How can a small helical protein grip a surface where aromatic and aliphatic side chains lie among charges, amides and exposed backbone? Covering the greasy groups pays, but any polar group buried along the way gives up water and needs a new partner. Our target is an oxidoreductase molybdopterin-binding domain-containing protein from Pseudomonas, and our binder is a 90-residue miniprotein.

Target sequence: MSLQRHFWAMMAIVMLPALALAGGDAYPVDRPALILHLSDDQTVQLTLQDLAKLPKRSLTVQDSPNSAPIVWTGVDAEALFNSLNVQLPPFKRLRLEALNLYSALLPRSDIEKFHPIIAYSRDGQSVPVHESGPLFWIYPFDDYPELRTQIYYSRAVWQLSDIYFE

Starting binder: MSEFERRARAVLAEFRRAIASNTISSFRRYQTLLGLFQAAARGISPRERLEELAALQGETPEELFRSLREDDPELAQIADEFERLLDEER

Predicted complex (target, then binder):
Amino acid sequence: MSLQRHFWAMMAIVMLPALALAGGDAYPVDRPALILHLSDDQTVQLTLQDLAKLPKRSLTVQDSPNSAPIVWTGVDAEALFNSLNVQLPPFKRLRLEALNLYSALLPRSDIEKFHPIIAYSRDGQSVPVHESGPLFWIYPFDDYPELRTQIYYSRAVWQLSDIYFE
Amino acid sequence: MSEFERRARAVLAEFRRAIASNTISSFRRYQTLLGLFQAAARGISPRERLEELAALQGETPEELFRSLREDDPELAQIADEFERLLDEER
Repeated sequence: MSLQRHFWAMMAIVMLPALALAGGDAYPVDRPALILHLSDDQTVQLTLQDLAKLPKRSLTVQDSPNSAPIVWTGVDAEALFNSLNVQLPPFKRLRLEALNLYSALLPRSDIEKFHPIIAYSRDGQSVPVHESGPLFWIYPFDDYPELRTQIYYSRAVWQLSDIYFE
Repeated sequence: MSEFERRARAVLAEFRRAIASNTISSFRRYQTLLGLFQAAARGISPRERLEELAALQGETPEELFRSLREDDPELAQIADEFERLLDEER
């Protein structure tokens, strides 16, 4: 059985460019990392280099009480959206999608109330795909106690790859 | 509702209870299992999806589930149940 599954994985030869990411390699900074879907026919693709050009914002977050804090650095989501040279469509919510195919919905008000970031750095280092990177949608959990619920943990999307304006 | 859907919902509900510890990182692997369930609920083969995700991460499906168990021991039994459920769908 494992040999048959290895053959299927090897038959995904189209994954050869992604083999540079296997084994913990850093996500290439000039490869598209985030796709914004403004409409059915309009997307914006952003690399880690593109995101790093925007003003940085860091969140210091304890994973749990008494854990060592983690410093997440990235771009404020609202600042990213305001930086685009195109007008955003009207939207009531975002649908976030991950490389692992997980999807979550969040209301527009989360952006305005909590100012989540799209993090590309964990304690000063990039996050490889096998560690659920390269991007992480994270809220300022230490600033707002109401965020420490399963609702907001579900909206904090690991391996973030796509944002749909709905 | 299919038997797969009913059992998958039960496993995910148990998973949700197990991660009530309020840790941000505990949702890292939970989202992987939810992604597979969400794909299956839309008629996408969860086994094929699991194989694609594992390959993207440079591992086999067996290695992915082993890693899940090691990353979060509280979820090891639930990971076993989910892996078995995917195998039974074949």

Every structure here is computed, and every effect on binding is a judgement from a model of the interface, not a measurement. Each mutant is compared with the template, the best design so far. Mutations are always in the binder.

Problem: What happens with R16Q in helix 1, S25G in helix 2 and R49A in helix 3?

Solution: Predicted affinity rises, and this mutant becomes the template. Arg16 hydrogen-bonds to target Gln150 and Arg49 lies against target Leu101, whereas their replacements only graze these partners. Gly25 gives up serine's side-chain hydrogen bond to target Asp63 but keeps the backbone one. Although binder Ile19 now meets target Gln150, the contacts do not readily explain the gain.

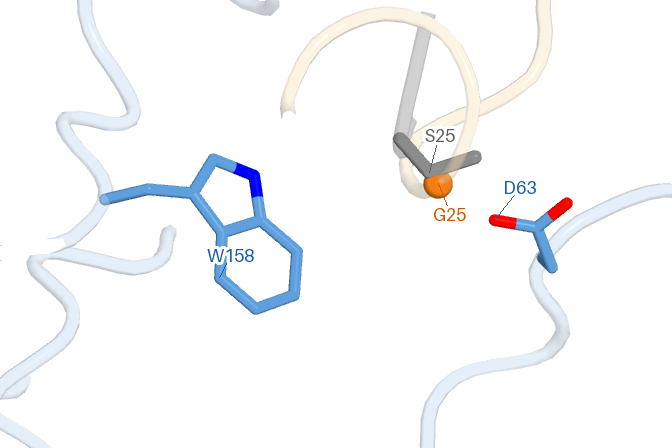
S25G near target Asp63 and Trp158, with the old side chain gray, the new one orange and target residues blue. Dashes in these pictures mark polar contacts in a single prediction; the text counts only contacts that most of the models share.

Problem: How does the design respond to I24Q and Q31D in helix 2, with G58H in a loop?

Solution: It ranks far lower, and no reliable pose emerges. In the template, Ile24 nestles against target Asp63, Phe136, Phe141 and Tyr153, while Gln31 hydrogen-bonds to the target backbone at Tyr153, Ala156 and Trp158. Gly58 has no steady partner. Glutamine probably suits the aromatic patch poorly, and aspartate is shorter and lacks the amide's donor group, but we cannot apportion the blame.

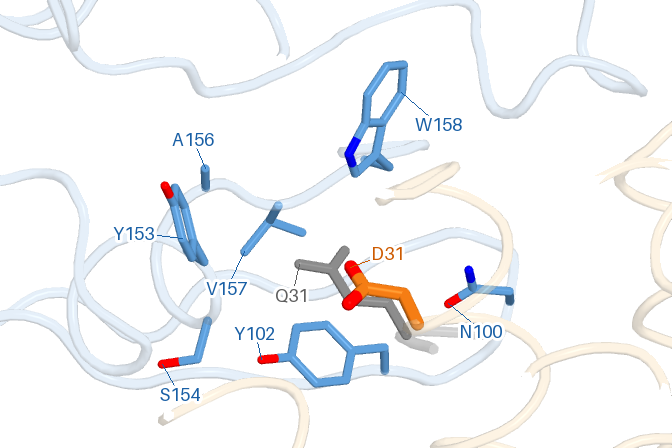
Q31D laid onto the earlier pose, near target Tyr102, Tyr153, Ala156 and Trp158.

Problem: What if Q38W enlarges a side chain in helix 2 while Q57N shortens one in helix 3?

Solution: Predicted affinity falls. Trp38 keeps glutamine's contact with target Tyr102 and its hydrogen bond to the backbone of target Ser103. Gln57, however, rests on target Val129 and His130 and bonds to target Gln159, while Asn57 merely brushes His130. Lost reach is a plausible cause.

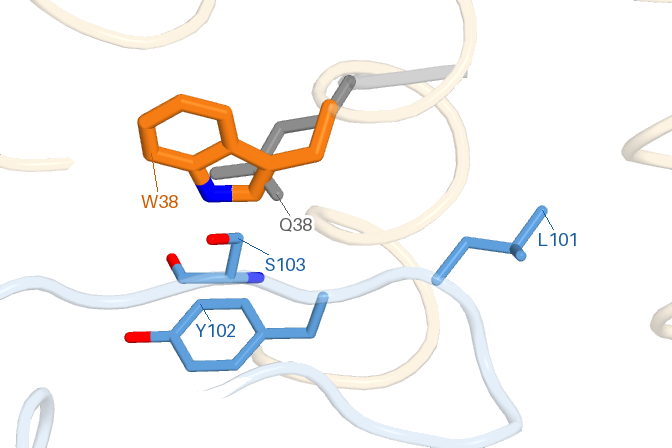
Q38W with target Leu101, Tyr102 and Ser103.

Problem: Where do A39Y in helix 2 and E52V in helix 3 leave us?

Solution: Far lower in the ranking. Ala39 sits against target Leu101, and Glu52 has no steady partner. Tyr39 adds target Met15, and Val52 gathers Phe7, Met11 and Met15 from the target's hydrophobic N-terminal stretch. The pose shifts, and binder Gln31 and Gln38 lose their bonds to the target backbone at Tyr153 and Ser103, respectively. The new greasy contacts seem a poor exchange.

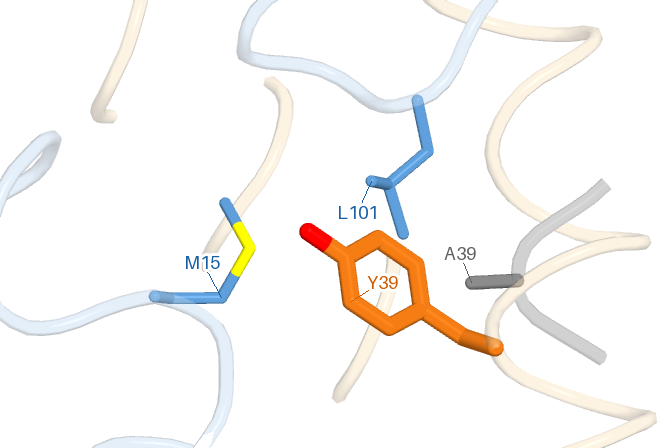
A39Y with target Met15 and Leu101.

Problem: What follows from R28L in helix 2 and A49N in helix 3?

Solution: Predicted affinity drops sharply. Leu28 still lies against target Ser132 and Trp158 but cannot make arginine's hydrogen bond to Ser132. Asn49, like alanine, hardly engages the target. The missing bond may matter, although this pair does not isolate it.

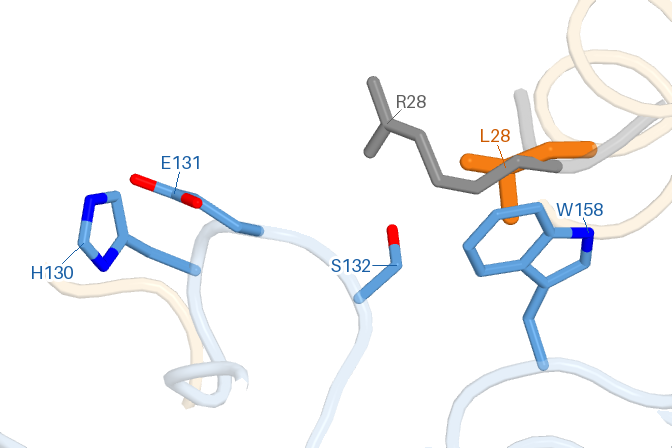
R28L with target His130, Glu131, Ser132 and Trp158.

Problem: Suppose helix 2 takes both Q31W and Q38M. Which way does the ranking move?

Solution: The mutant ranks much lower. Trp31 spreads across target Ala98, Asn100, Tyr102 and Val157 through Gln159, even forming new hydrogen bonds, but loses glutamine's bonds to the target backbone. Met38 keeps target Tyr102 and forfeits the bond to Ser103. Binder Arg28 also comes near the like charge of target Arg122. Broader contact apparently fails to compensate.

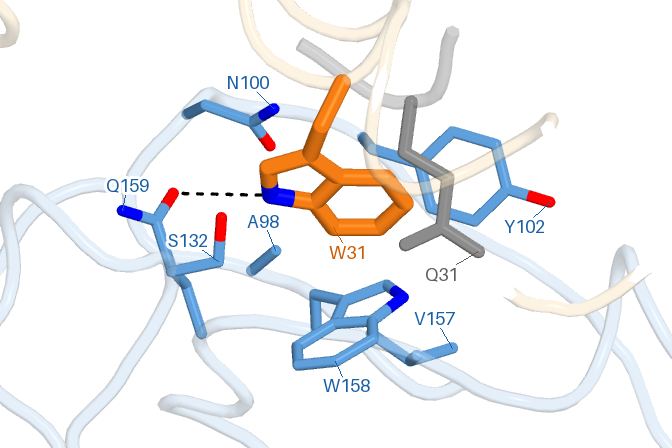
Q31W among target Asn100, Tyr102, Val157, Trp158 and Gln159.

Problem: How do I24R, at the start of helix 2, and the loop mutation G58Y fare?

Solution: Predicted affinity declines. Arg24 abandons isoleucine's aromatic patch and finds no steady partner, probably because a charge is costly to bury there. Unlike glycine, Tyr58 reaches target Ala22, Gly24 and His130, but the pose shifts and binder Gly25 loses its bond to target Asp63.

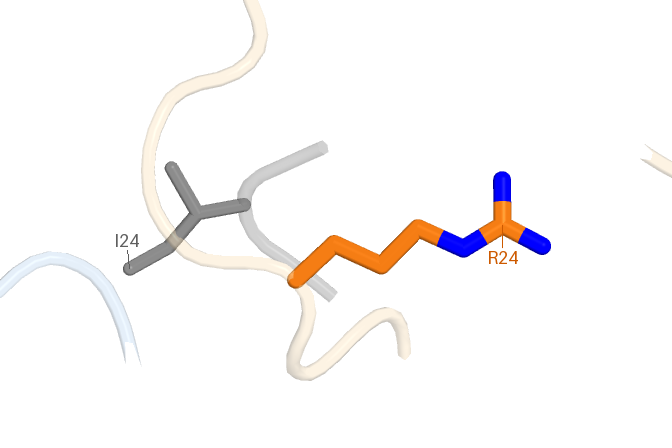
I24R, with the old binder laid onto the new pose and no target residue close enough to draw.

Problem: What comes of T23I, in the loop before helix 2, together with Q31M?

Solution: This pair ranks far below the template. Thr23 touches target Asp63 and Ser64, but Ile23 touches only Ser64. Met31 fits against target Tyr102, Val157 and Trp158, yet makes none of glutamine's hydrogen bonds. Similar length is likely no substitute for an amide.

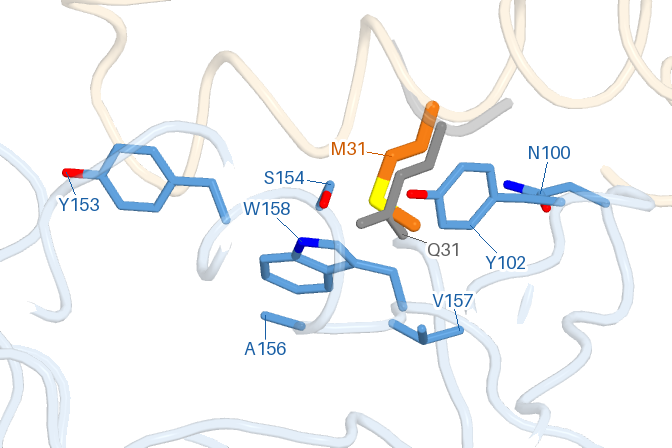
Q31M near target Tyr102, Tyr153, Ala156, Val157 and Trp158.

Problem: What is the effect of R42F in helix 2 and A49I in helix 3?

Solution: Predicted affinity falls steeply. Both original residues only skim target Leu101. Ile49 does the same, and Phe42 has no steady contact. Binder Gln57 slips off target Val129 and His130, but these modest changes leave the size of the fall unexplained.

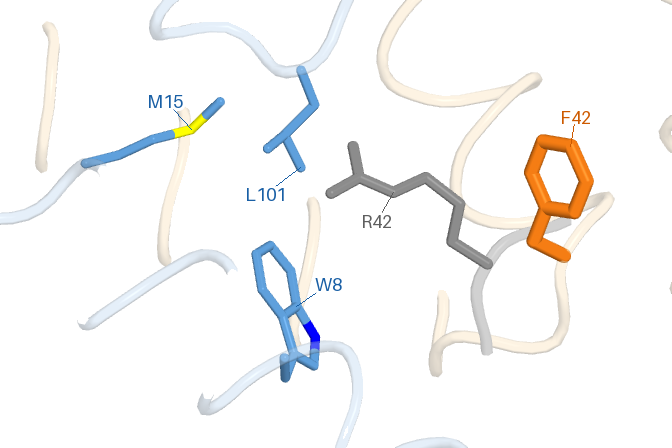
R42F with target Trp8, Met15 and Leu101.

Problem: What do we get from Q31K in helix 2 and E52M in helix 3?

Solution: A much lower rank. Lysine can donate hydrogen bonds, and Lys31 keeps those to the backbone of target Tyr153 and Ala156, but it cannot accept one and loses the bond to Trp158. Met52 reaches target Leu101 and the N-terminal Phe7, Met11 and Met15, where glutamate had no steady partner. Either the incomplete bonding or the pull toward that stretch could be responsible.

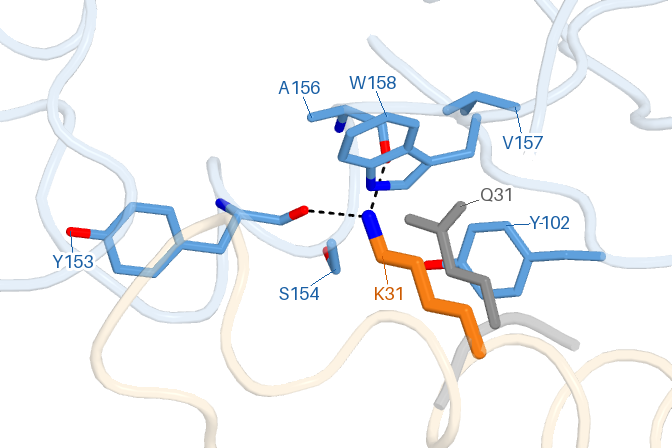
Q31K near target Tyr102, Tyr153, Ala156 and Trp158.

Problem: How does the ranking respond to I19Q, in the loop after helix 1, and L33I in helix 2?

Solution: It rises, and we carry both mutations forward. Gln19 has less contact with target Gln150 than isoleucine had, but the backbone of binder Ala20 now bonds to that residue, which may be the benefit. Position 33 has no steady target contact either way. Binder Gln57 again leaves target Val129 and His130, so those contacts appear dispensable.

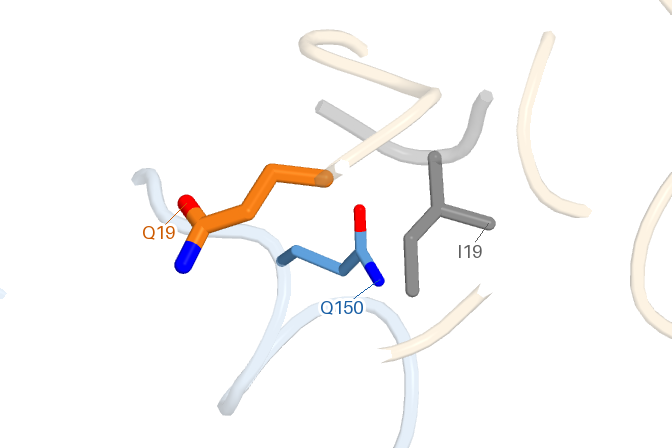
I19Q near target Gln150, with the old binder laid onto the new pose.

Problem: What about the loop mutations A20Y and I44M?

Solution: Predicted affinity climbs, making this the new template. Tyr20 keeps alanine's backbone bond to target Gln150. Met44 just reaches target Leu101, with which isoleucine had no steady contact. So small a difference gives no clear explanation.

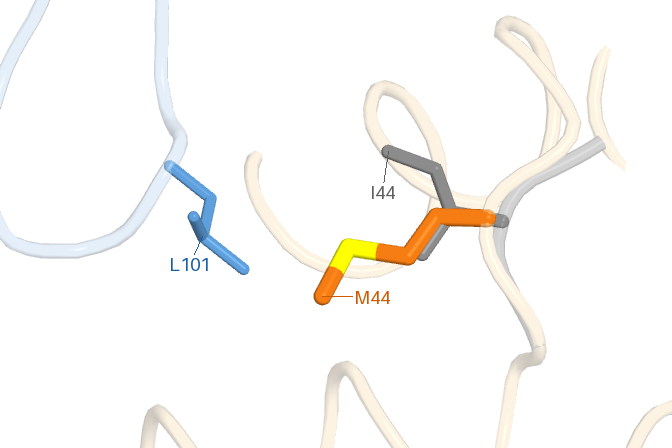
I44M with target Leu101.

Problem: What results from the loop mutation N22V, with I24L and F27N in helix 2?

Solution: The ranking holds about level, and the template stays. Leu24 retains isoleucine's contacts with target Phe141 and Tyr153, adds Phe136 and bonds backbone to backbone with target Asp63. Val22 loosens asparagine's contact with target Tyr153. Asn27 stays on Tyr153 but trades phenylalanine's packing on target Gln150 and Ser154 for a hydrogen bond to Ser154. Gains and losses may cancel.

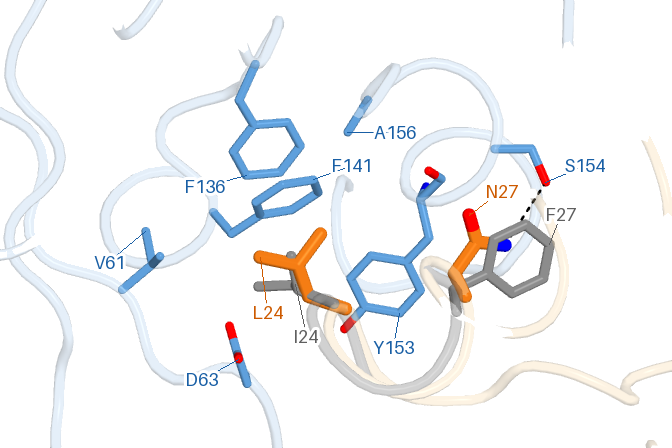
I24L and F27N near target Asp63, Phe136, Phe141, Tyr153 and Ser154.

Problem: And if I24L comes instead with L53V in helix 3?

Solution: The mutant ranks higher and takes over as template. Leu24 again keeps target Phe141 and Tyr153 and pairs its backbone with that of target Asp63. Val53 holds leucine's contact with target Asn100 and adds Leu101. Nearby, binder Asn22 bonds to target Gln150, and binder Thr23 now bonds to the backbone of target Asp63. Both hydrophobic swaps seem to refine the fit, though neither is tested alone.

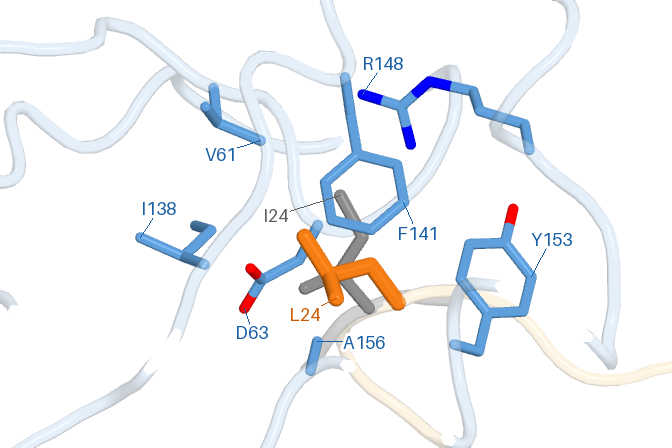
I24L near target Asp63, Phe141 and Tyr153.

Problem: What do Y20G in the loop and L34I in helix 2 do?

Solution: Predicted affinity falls, so neither is kept. Gly20 loses tyrosine's backbone bond to target Gln150, while Ile34 lies against target Tyr102 just as leucine does. Since alanine and tyrosine both support that bond, glycine may leave the loop too flexible.

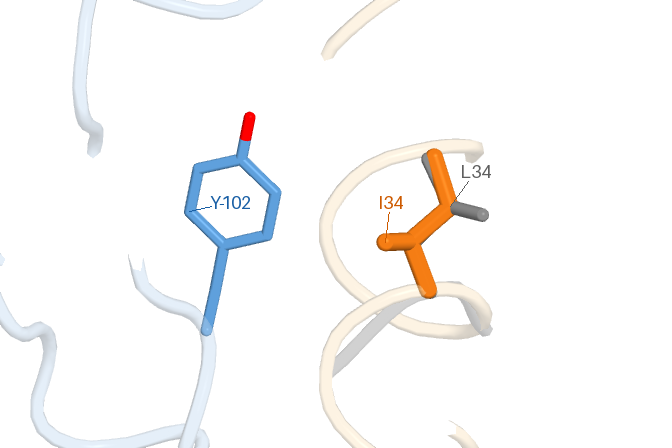
L34I near target Tyr102, with the old binder laid onto the new pose.

The best design overall therefore carries R16Q, I19Q, A20Y, I24L, S25G, L33I, I44M, R49A and L53V. It ranks far above the start, and its interface is predicted with confidence.

Final binder: MSEFERRARAVLAEFQRAQYSNTLGSFRRYQTILGLFQAAARGMSPREALEEVAALQGETPEELFRSLREDDPELAQIADEFERLLDEER

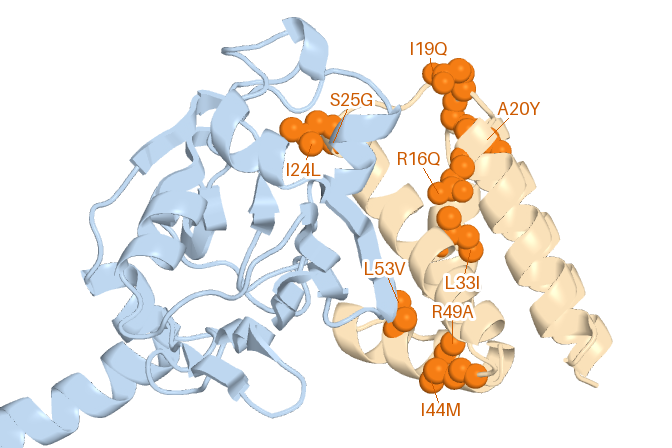
The final complex, with the target pale blue, the binder pale orange and side chains that differ from the start as orange spheres.

What, then, does this target want? The predictions favor an interface carried by helix 2, with leucine or isoleucine at binder position 24 against target Phe141 and Tyr153. They favor glutamine at 31 and 38, bonding to the target backbone at Trp158 and Ser103, with Leu34 between them on target Tyr102. Binder Phe27 covers target Tyr153 and Ser154, and binder Arg28 lies on target Ser132 and Trp158, despite its closeness to target Arg122.

Around this core, the predictions favor binder backbone that bonds to target Gln150 from the loop around position 20 and to target Asp63 from positions 24 and 25. Modest nonpolar side chains at binder positions 39, 44 and 53 suit target Leu101.

With the caution that mutations always come in groups here, the predictions argue against polar or charged residues at binder position 24, glycine at 20, leucine at 28, any tested replacement for Gln31, and greasy residues at 52 that reach for the target's N-terminal stretch.